The target is an acyl carrier protein from Paenibacillus.

Target sequence: MVLNRAAITNTITEMIKQGVIHQTAFGEDEDLRELGFHSIAIITLMVNIESRYEIEYDDDELLLSNFSTVTGIVDGIIRKLEQRGRM

Starting minibinder sequence: SPRERGRRKAEELLDIVLQALEPIFSLRTLQRFLVGEVKHHGERGILRFKEPVEVVARRLSEVFREAEERGLSPEEIVRRLRRVLREAQQ

In silico complex, binder last:
Amino acid sequence: MVLNRAAITNTITEMIKQGVIHQTAFGEDEDLRELGFHSIAIITLMVNIESRYEIEYDDDELLLSNFSTVTGIVDGIIRKLEQRGRM
Amino acid sequence: SPRERGRRKAEELLDIVLQALEPIFSLRTLQRFLVGEVKHHGERGILRFKEPVEVVARRLSEVFREAEERGLSPEEIVRRLRRVLREAQQ
């Protein structure tokens, strides 16, 4: 399986723009909390990611600190997909 | 102080749970979130418990199970979760 980091990054970025933040350009390393991405929005994103990529975060992965930047979120998705051995 | 930092963190987590209990999330999702955060902060020494963090995590999970079985209100759920955390903290 070949993982496409750029495609995942684009998907996550669009989820954030569509769901919770007025459409504003932001960088992959920008702190989402400073962009107005509050804890409830982060939990919403966690659930949407699990559905979109058919992964399940463990209890020790469902952490606000793991979801502070697009880069961190994408890293976590790739890690989960690699653990599954599929992608 | 470490004790006050731990109390503040616990209240932050409970406030998030309370705000999320209205119609967006299943109790299972909130259970996973809260248990995960409690384990993480317990392992880092921010939440300091008299008992192993896994015991505290089980007690929190039991609150969510009973809440689902009995249909507890958001406020009652948070009250019970708060009691577990306060009684468990050093």

Every structure and binding effect described here is a computational prediction, not a measurement.

## Design 1: P23S

Does P23S disrupt the binder's association with the target? No, the swap is predicted to promote it. Position 23 lies in the binder's first helix, and neither proline nor serine keeps up any contact with the target there, so the contacts do not explain the gain. Ser23 is carried forward, and this design becomes the parent, the best so far, on which the next swaps are made.

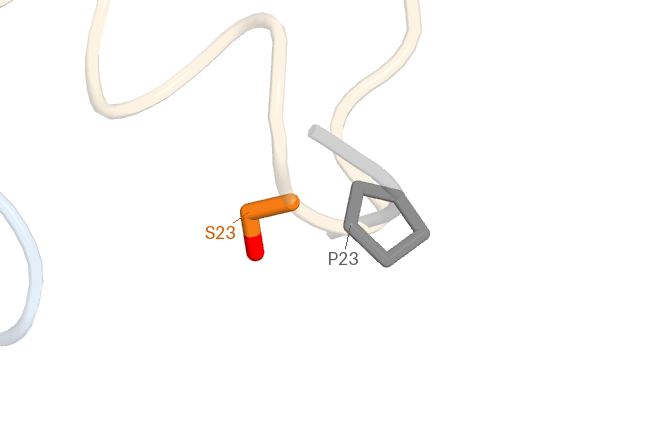
The P23S swap, with the old side chain gray and the new one orange; target residues, blue in these close-ups, are too distant to appear here. Throughout, dashed lines are the polar contacts of just the one model drawn; the text goes by what most predictions agree on, which may be fewer bonds.

## Design 2: F25E and E37R

Does the variant with F25E and E37R bind the target more tightly than the parent? No; predicted binding is far weaker, and neither swap is kept. In the parent, loop residue Phe25 rests against the target's Ile40, Ile43, Thr44 and Val47. Glu37, in the binder's second helix, lies against target Leu63 and Leu64 and hydrogen bonds to the Leu64 backbone.

The variant cannot be placed reliably on the target. A charge on a largely nonpolar patch could be responsible, as could the loss of glutamate's hydrogen bond, but the pair does not separate these effects.

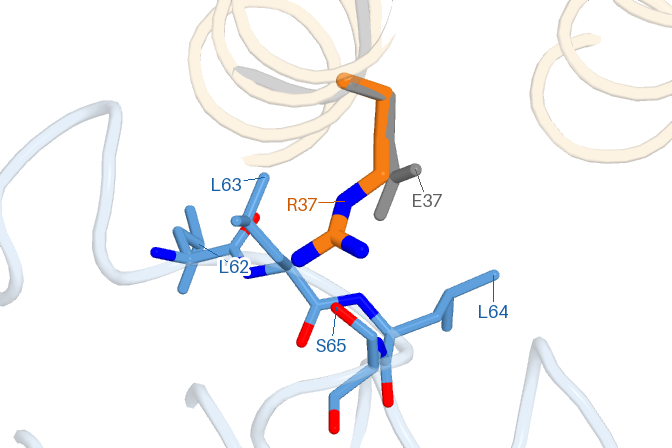
The E37R swap beside target residues Leu62, Leu63, Leu64 and Ser65.

## Design 3: K39A

Is the K39A variant a stronger binder than the parent? No, it is predicted to be weaker. Lys39, in the binder's second helix, forms a salt bridge with target Asp59, whereas the short, neutral alanine makes no lasting contact. A positive charge near this acidic target loop seems useful, and the lysine stays.

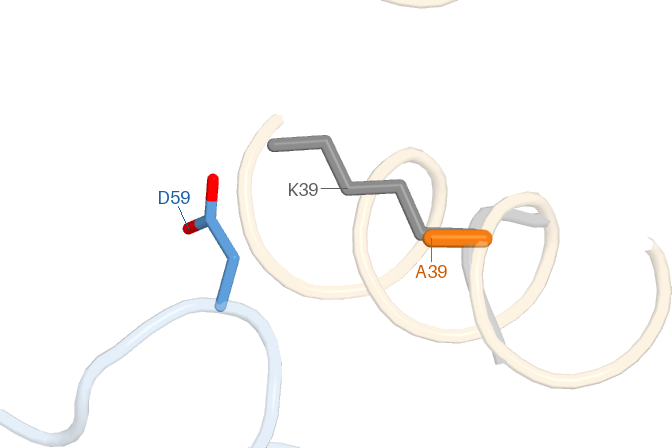
The K39A swap with target Asp59.

## Design 4: A20L and E37D

Is the pairing of A20L and E37D a gain or a loss for binding? Seemingly a large loss, by the prediction. Ala20, in the binder's first helix, only grazes target Ile40, while binder Glu37 holds on to the target's Leu63 and Leu64.

With both swaps, no convincing bound arrangement emerges. Leucine adds bulk, and aspartate keeps the charge but may be too short to reach the Leu64 backbone. Either could contribute, and both are dropped.

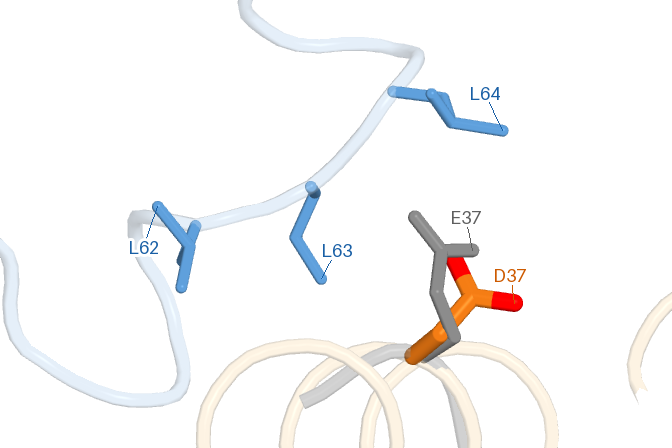
The E37D swap near target residues Leu62, Leu63 and Leu64.

## Design 5: F33I

Would F33I be a step backward for this binder? No, it is a predicted step forward. Phe33, in the binder's second helix, sits against target Ile43 and Leu64. Isoleucine keeps the Ile43 contact and trades Leu64 for Met46 and Leu62. Next door, binder Arg32 gains a salt bridge with target Asp59.

Both side chains are hydrophobic, so the likely difference is shape: a compact, branched group may settle among these nonpolar residues better than a flat ring. Ile33 joins Ser23 in the parent.

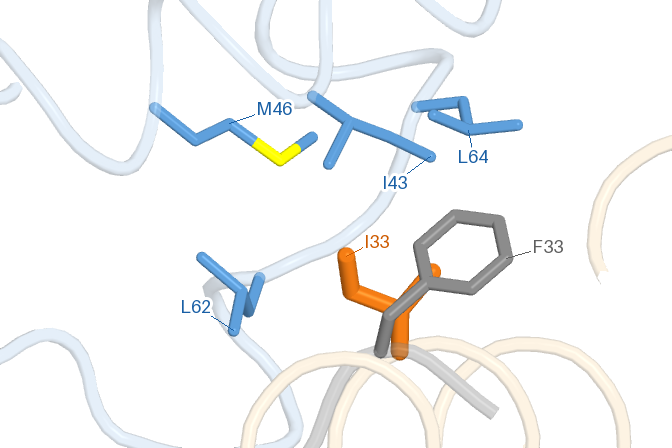
The F33I swap among target residues Ile43, Met46, Leu62 and Leu64.

## Design 6: I33E

What is the call on I33E: keep, cut or indifferent? Cut; predicted binding worsens sharply. The parent's Ile33 nestles among target Ile43, Met46 and Leu62, but with glutamate there the binder finds no dependable position on the target. Burying a carboxylate probably costs too much, since it must shed water and these nonpolar side chains offer no countercharge.

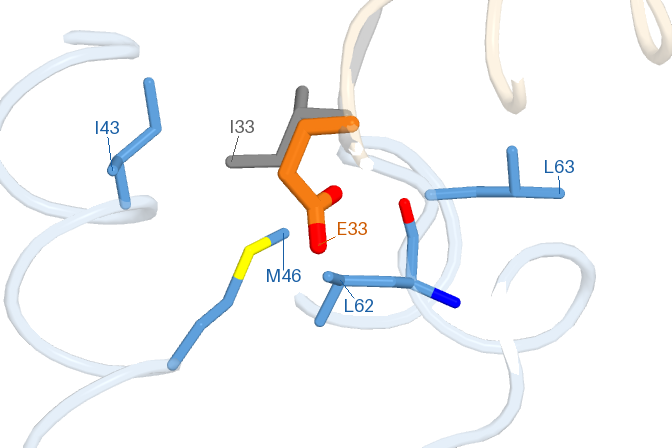
The I33E swap with target residues Ile43, Met46, Leu62 and Leu63.

## Design 7: R32Q

Does R32Q disrupt association with the target? Yes, the modelled association is severely disrupted. From the binder's second helix, Arg32 forms salt bridges with target Glu50 and Asp59, hydrogen bonds to the Tyr57 backbone, and leans on Asp59 and Leu62.

The glutamine variant yields no trustworthy complex. Glutamine can donate hydrogen bonds, but it is shorter and uncharged, which likely leaves it a poor partner for this acidic region. Arg32 stays.

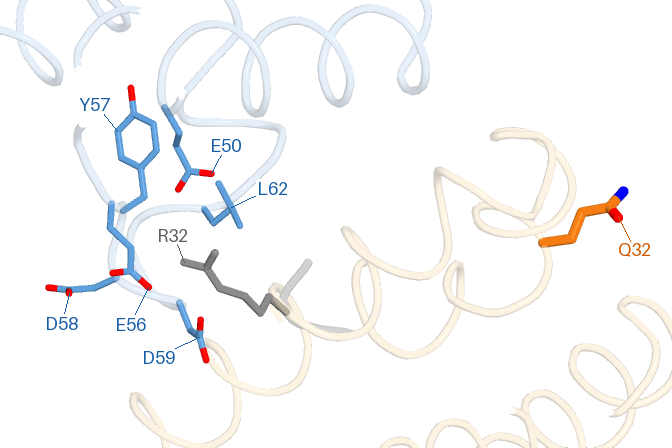
The R32Q swap with target residues including Glu50, Tyr57, Asp59 and Leu62.

## Design 8: I24G and Q89M

With I24G and Q89M, does the binder hold the target more tightly than the parent does? Yes, it is predicted to bind more tightly. Both positions lie in binder loops, and neither has a lasting target contact before or after. Binder Arg32 even loses its salt bridge with target Asp59, so the contacts leave the gain unexplained.

Glycine might give the backbone useful freedom beside binder Phe25, but neither swap can be credited alone. Both pass into the parent.

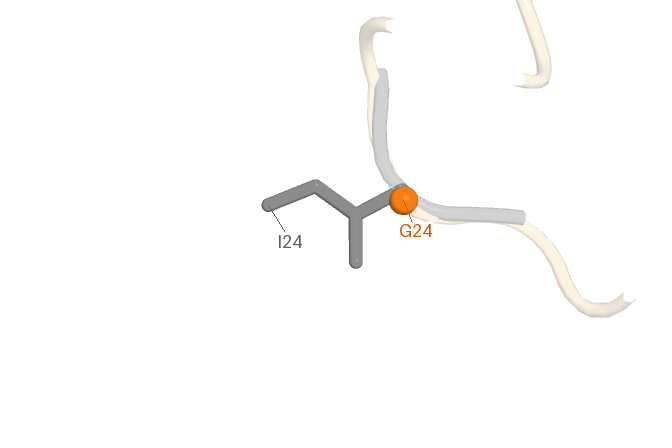
The I24G swap, with no target residue near enough to be drawn.

## Design 9: R32Y

Is the R32Y variant a stronger binder than the parent? No, it is computed to be far weaker. In this parent, Arg32 still pairs with target Glu50, hydrogen bonds to the Tyr57 backbone and rests on Leu62. With tyrosine, the binder's placement becomes uncertain.

Tyrosine offers size and a hydroxyl group but, like glutamine, no positive charge. The two results suggest that this site needs arginine's combination of charge and reach, so the parent stands.

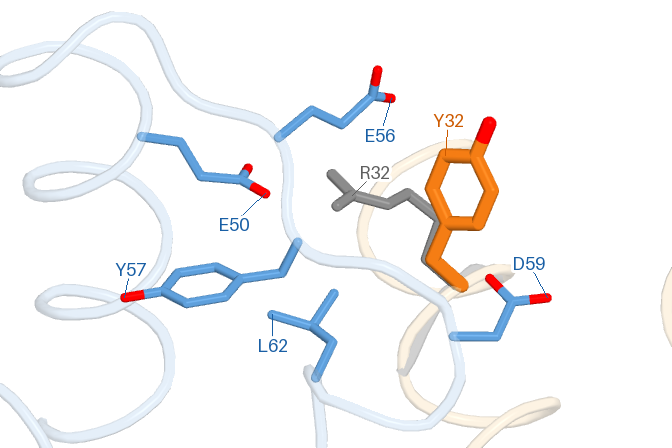
The R32Y swap with target residues Glu50, Glu56, Tyr57, Asp59 and Leu62.

## Design 10: I16V and A20S

Do I16V and A20S add up to a gain or a loss for binding? Seemingly a loss, as computed. Both sit in the binder's first helix. Val16 meets target Ser39 as isoleucine does, and Ser20 brushes target Ile40 and Ile43 as alanine does.

The contacts therefore give no clear cause. Valine may fill its space less well, or serine's hydroxyl may be ill suited to nonpolar neighbours. Neither swap is retained.

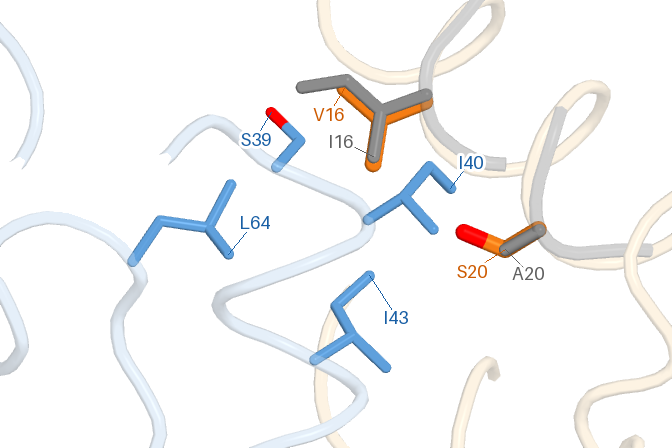
The I16V and A20S swaps with target residues Ser39, Ile40, Ile43 and Leu64.

## Design 11: A20L

Would A20L on its own be a step backward? Yes, predicted binding worsens greatly. Leucine presses against target Ile40 and Ile43, which alanine only skims, and locally that looks attractive. Elsewhere, however, binder Ile33 loses target Met46, and binder Glu37 loses target Leu63.

The larger side chain may wedge the proteins out of their preferred fit. A new hydrophobic contact has to be weighed against what it displaces, and Ala20 stays.

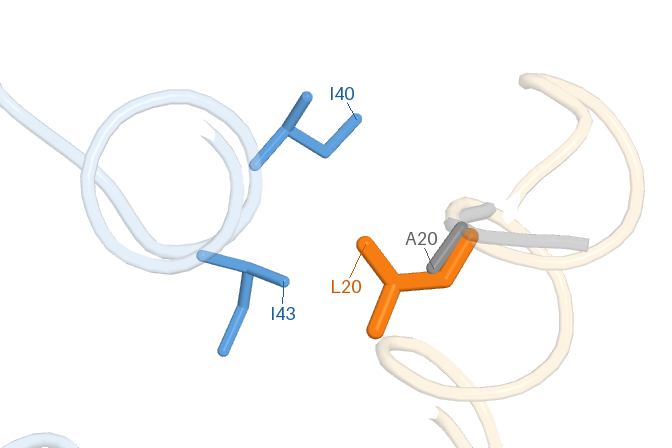
The A20L swap beside target Ile40 and Ile43.

## Design 12: I33M

Is I33M one to keep, one to cut, or a matter of indifference? Cut; computed binding falls steeply. Binder Ile33 fits against target Ile43, Met46 and Leu62, whereas methionine makes only glancing contact with Ile43 and Leu62 and none with Met46. Being hydrophobic is apparently not enough here, as a flexible, unbranched chain seems unable to fill the space the way isoleucine does.

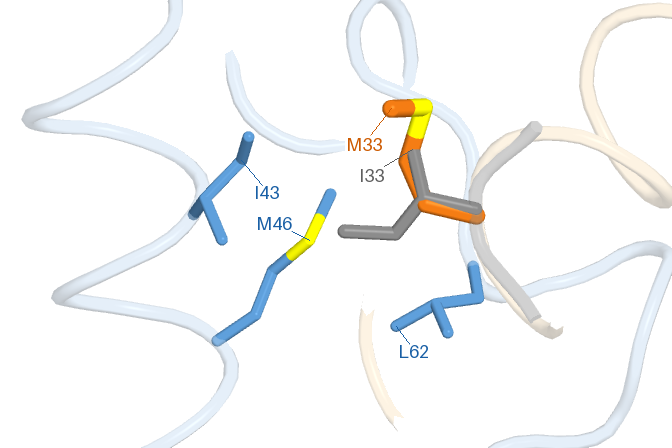
The I33M swap with target residues Ile43, Met46 and Leu62.

## Design 13: A20L and M89F

Do A20L and M89F together disrupt association? Yes, they are predicted to disrupt it badly. Binder Leu20 again turns a light touch on target Ile40 and Ile43 into fuller contact, and this time binder Arg28 loses its salt bridge with target Glu56. Binder loop position 89 has no sustained target contact as either methionine or phenylalanine.

Since A20L is very costly alone, it could account for this result, while the effect of M89F remains unknown. Both are discarded.

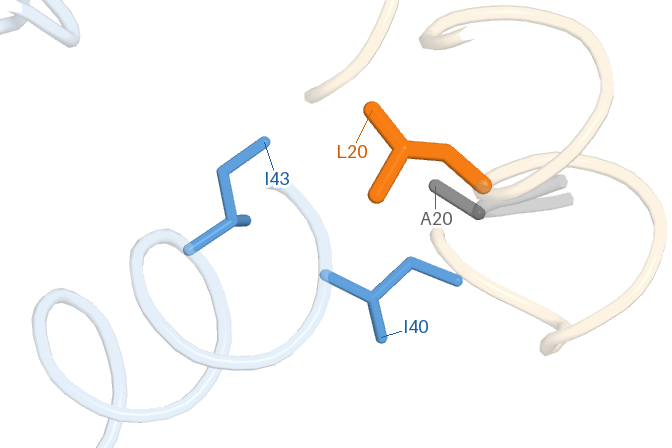
The A20L swap in this design, with target Ile40 and Ile43.

## Design 14: E37F

Does the E37F variant bind more tightly than the parent? No; binding is expected to be much weaker. Binder Glu37 lies along target Leu63 and Leu64 and hydrogen bonds to the Leu64 backbone, while the variant has no well-defined binding position. Nearby leucines might seem to invite an aromatic ring, but phenylalanine cannot make that hydrogen bond and may also be too bulky. Glu37 stays.

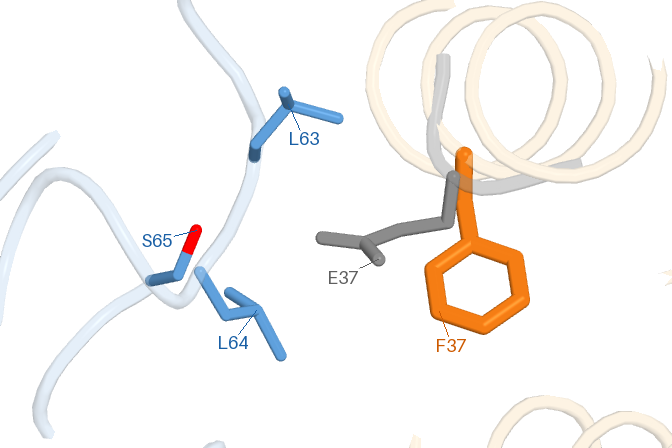
The E37F swap with target residues Leu63, Leu64 and Ser65.

## Design 15: F25Y and I33L

Is the variant carrying F25Y and I33L stronger than the parent? No, its predicted binding is far weaker. Binder Tyr25 keeps phenylalanine's contacts with target Ile43, Thr44 and Val47, and adds a hydrogen bond to Thr44. Binder Leu33 keeps target Ile43 and Met46 but exchanges Leu62 for Leu64.

Leucine's different branching may spoil the fit, or tyrosine's hydroxyl may pay more to leave water than its new bond returns. The contacts cannot settle which, and neither swap goes forward.

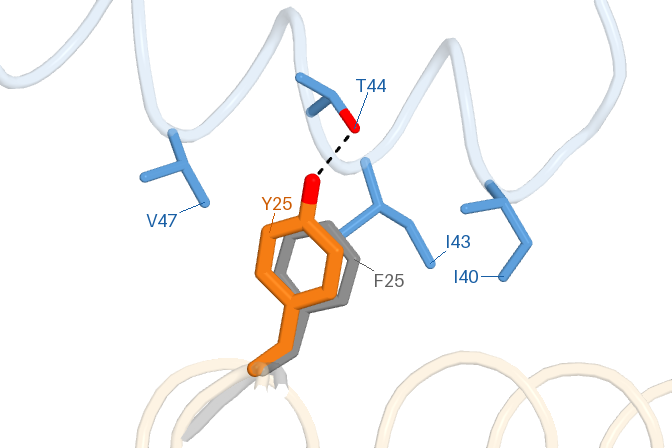
The F25Y swap with target residues Ile40, Ile43, Thr44 and Val47.

## Design 16: K39R

Would K39R set this binder back? No, the prediction is more like standing still. In the current parent, Lys39 only just reaches target Asp59, while arginine forms a salt bridge with it. Taken with K39A, this suggests that a long, positive side chain helps here but that a firmer bridge adds little. The parent keeps its lysine.

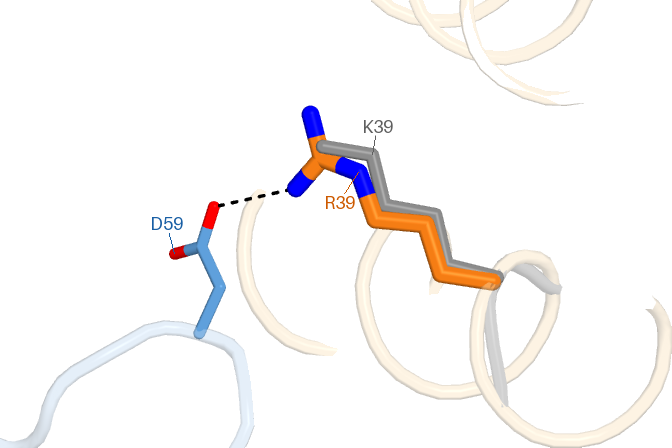
The K39R swap with target Asp59.

## Design 17: I16A

What should the call be on I16A: keep, cut or indifferent? Cut; modelled binding is much worse. Binder Ile16 sits against target Ser39, whereas alanine scarcely reaches Ser39 and Ile40. Binder Glu37 also loses target Leu63, although binder Arg32 regains its salt bridge with target Asp59. Isoleucine's bulk probably helps seat the first helix, and the recovered bridge does not appear to compensate.

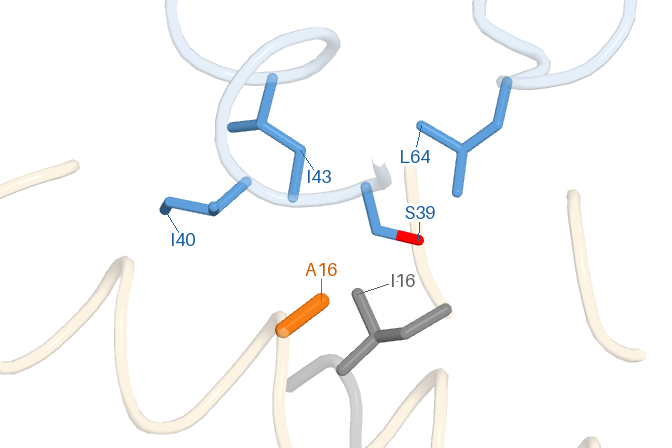
The I16A swap with target residues Ser39, Ile40, Ile43 and Leu64.

## Design 18: E37V

Does E37V disrupt the binder's association with the target? Yes, the prediction shows severe disruption. Where binder Glu37 engages target Leu63 and Leu64, valine leaves no reliably modelled complex. It is short and nonpolar, so it cannot replace the hydrogen bond to the Leu64 backbone. Since a large and a small hydrophobic residue both fare badly here, that polar link is probably important. Valine is not kept.

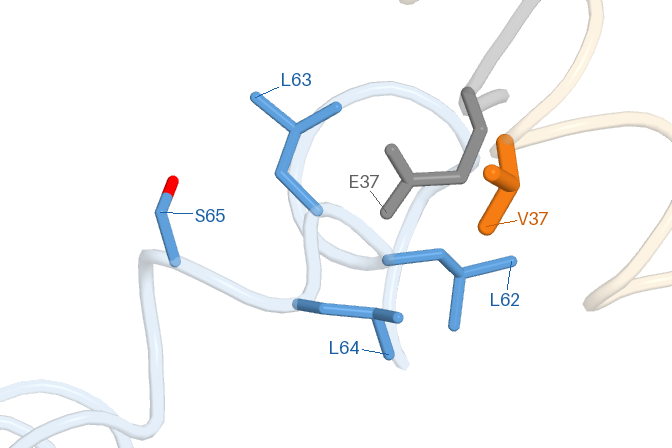
The E37V swap with target residues Leu62, Leu63, Leu64 and Ser65.

## What the target wants

The best design is design 8, which carries P23S, I24G, F33I and Q89M and is predicted to bind far better than the starting minibinder.

Final sequence: SPRERGRRKAEELLDIVLQALESGFSLRTLQRILVGEVKHHGERGILRFKEPVEVVARRLSEVFREAEERGLSPEEIVRRLRRVLREAMQ

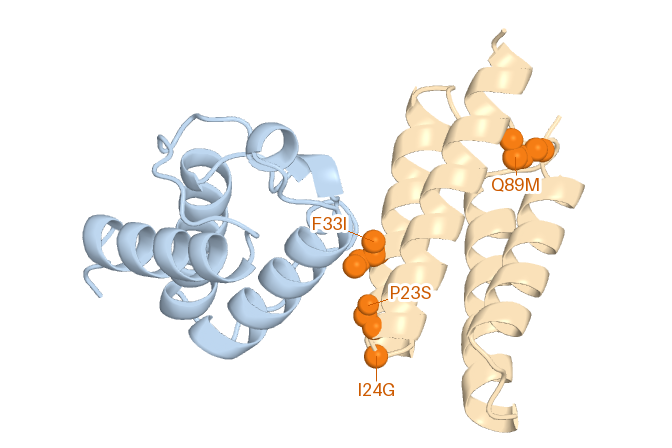
The whole final complex, with the target pale blue, the binder pale orange and the side chains that differ from the start as orange spheres.

The predictions favor a closely fitted hydrophobic centre. Binder position 33 does best with isoleucine against target Ile43, Met46 and Leu62; phenylalanine is poorer, and methionine and glutamate are far poorer. Binder Phe25 covers target Ile43, Thr44 and Val47 and seems worth keeping, though it is only ever changed alongside another swap. On the binder's first helix, Ile16 supplies bulk against target Ser39, the untested Gln19 meets target Ile40, and position 20 appears to need something small, like alanine.

Around that centre, the predictions favor specific polar anchors: binder Arg32 for target Glu50 and the Tyr57 backbone, and binder Glu37 for the target's Leu64 backbone. A positive residue at binder position 39 seems helpful near target Asp59. Binder Arg28 and His40 also meet target Glu56 and Leu63, respectively, though neither is varied.

The modelled results argue against putting charge into the hydrophobic centre, replacing either anchor with a neutral residue, trimming binder position 16 to alanine or crowding position 20. They also show that an added contact need not improve a design, and that swaps with no steady hold on the target sometimes do.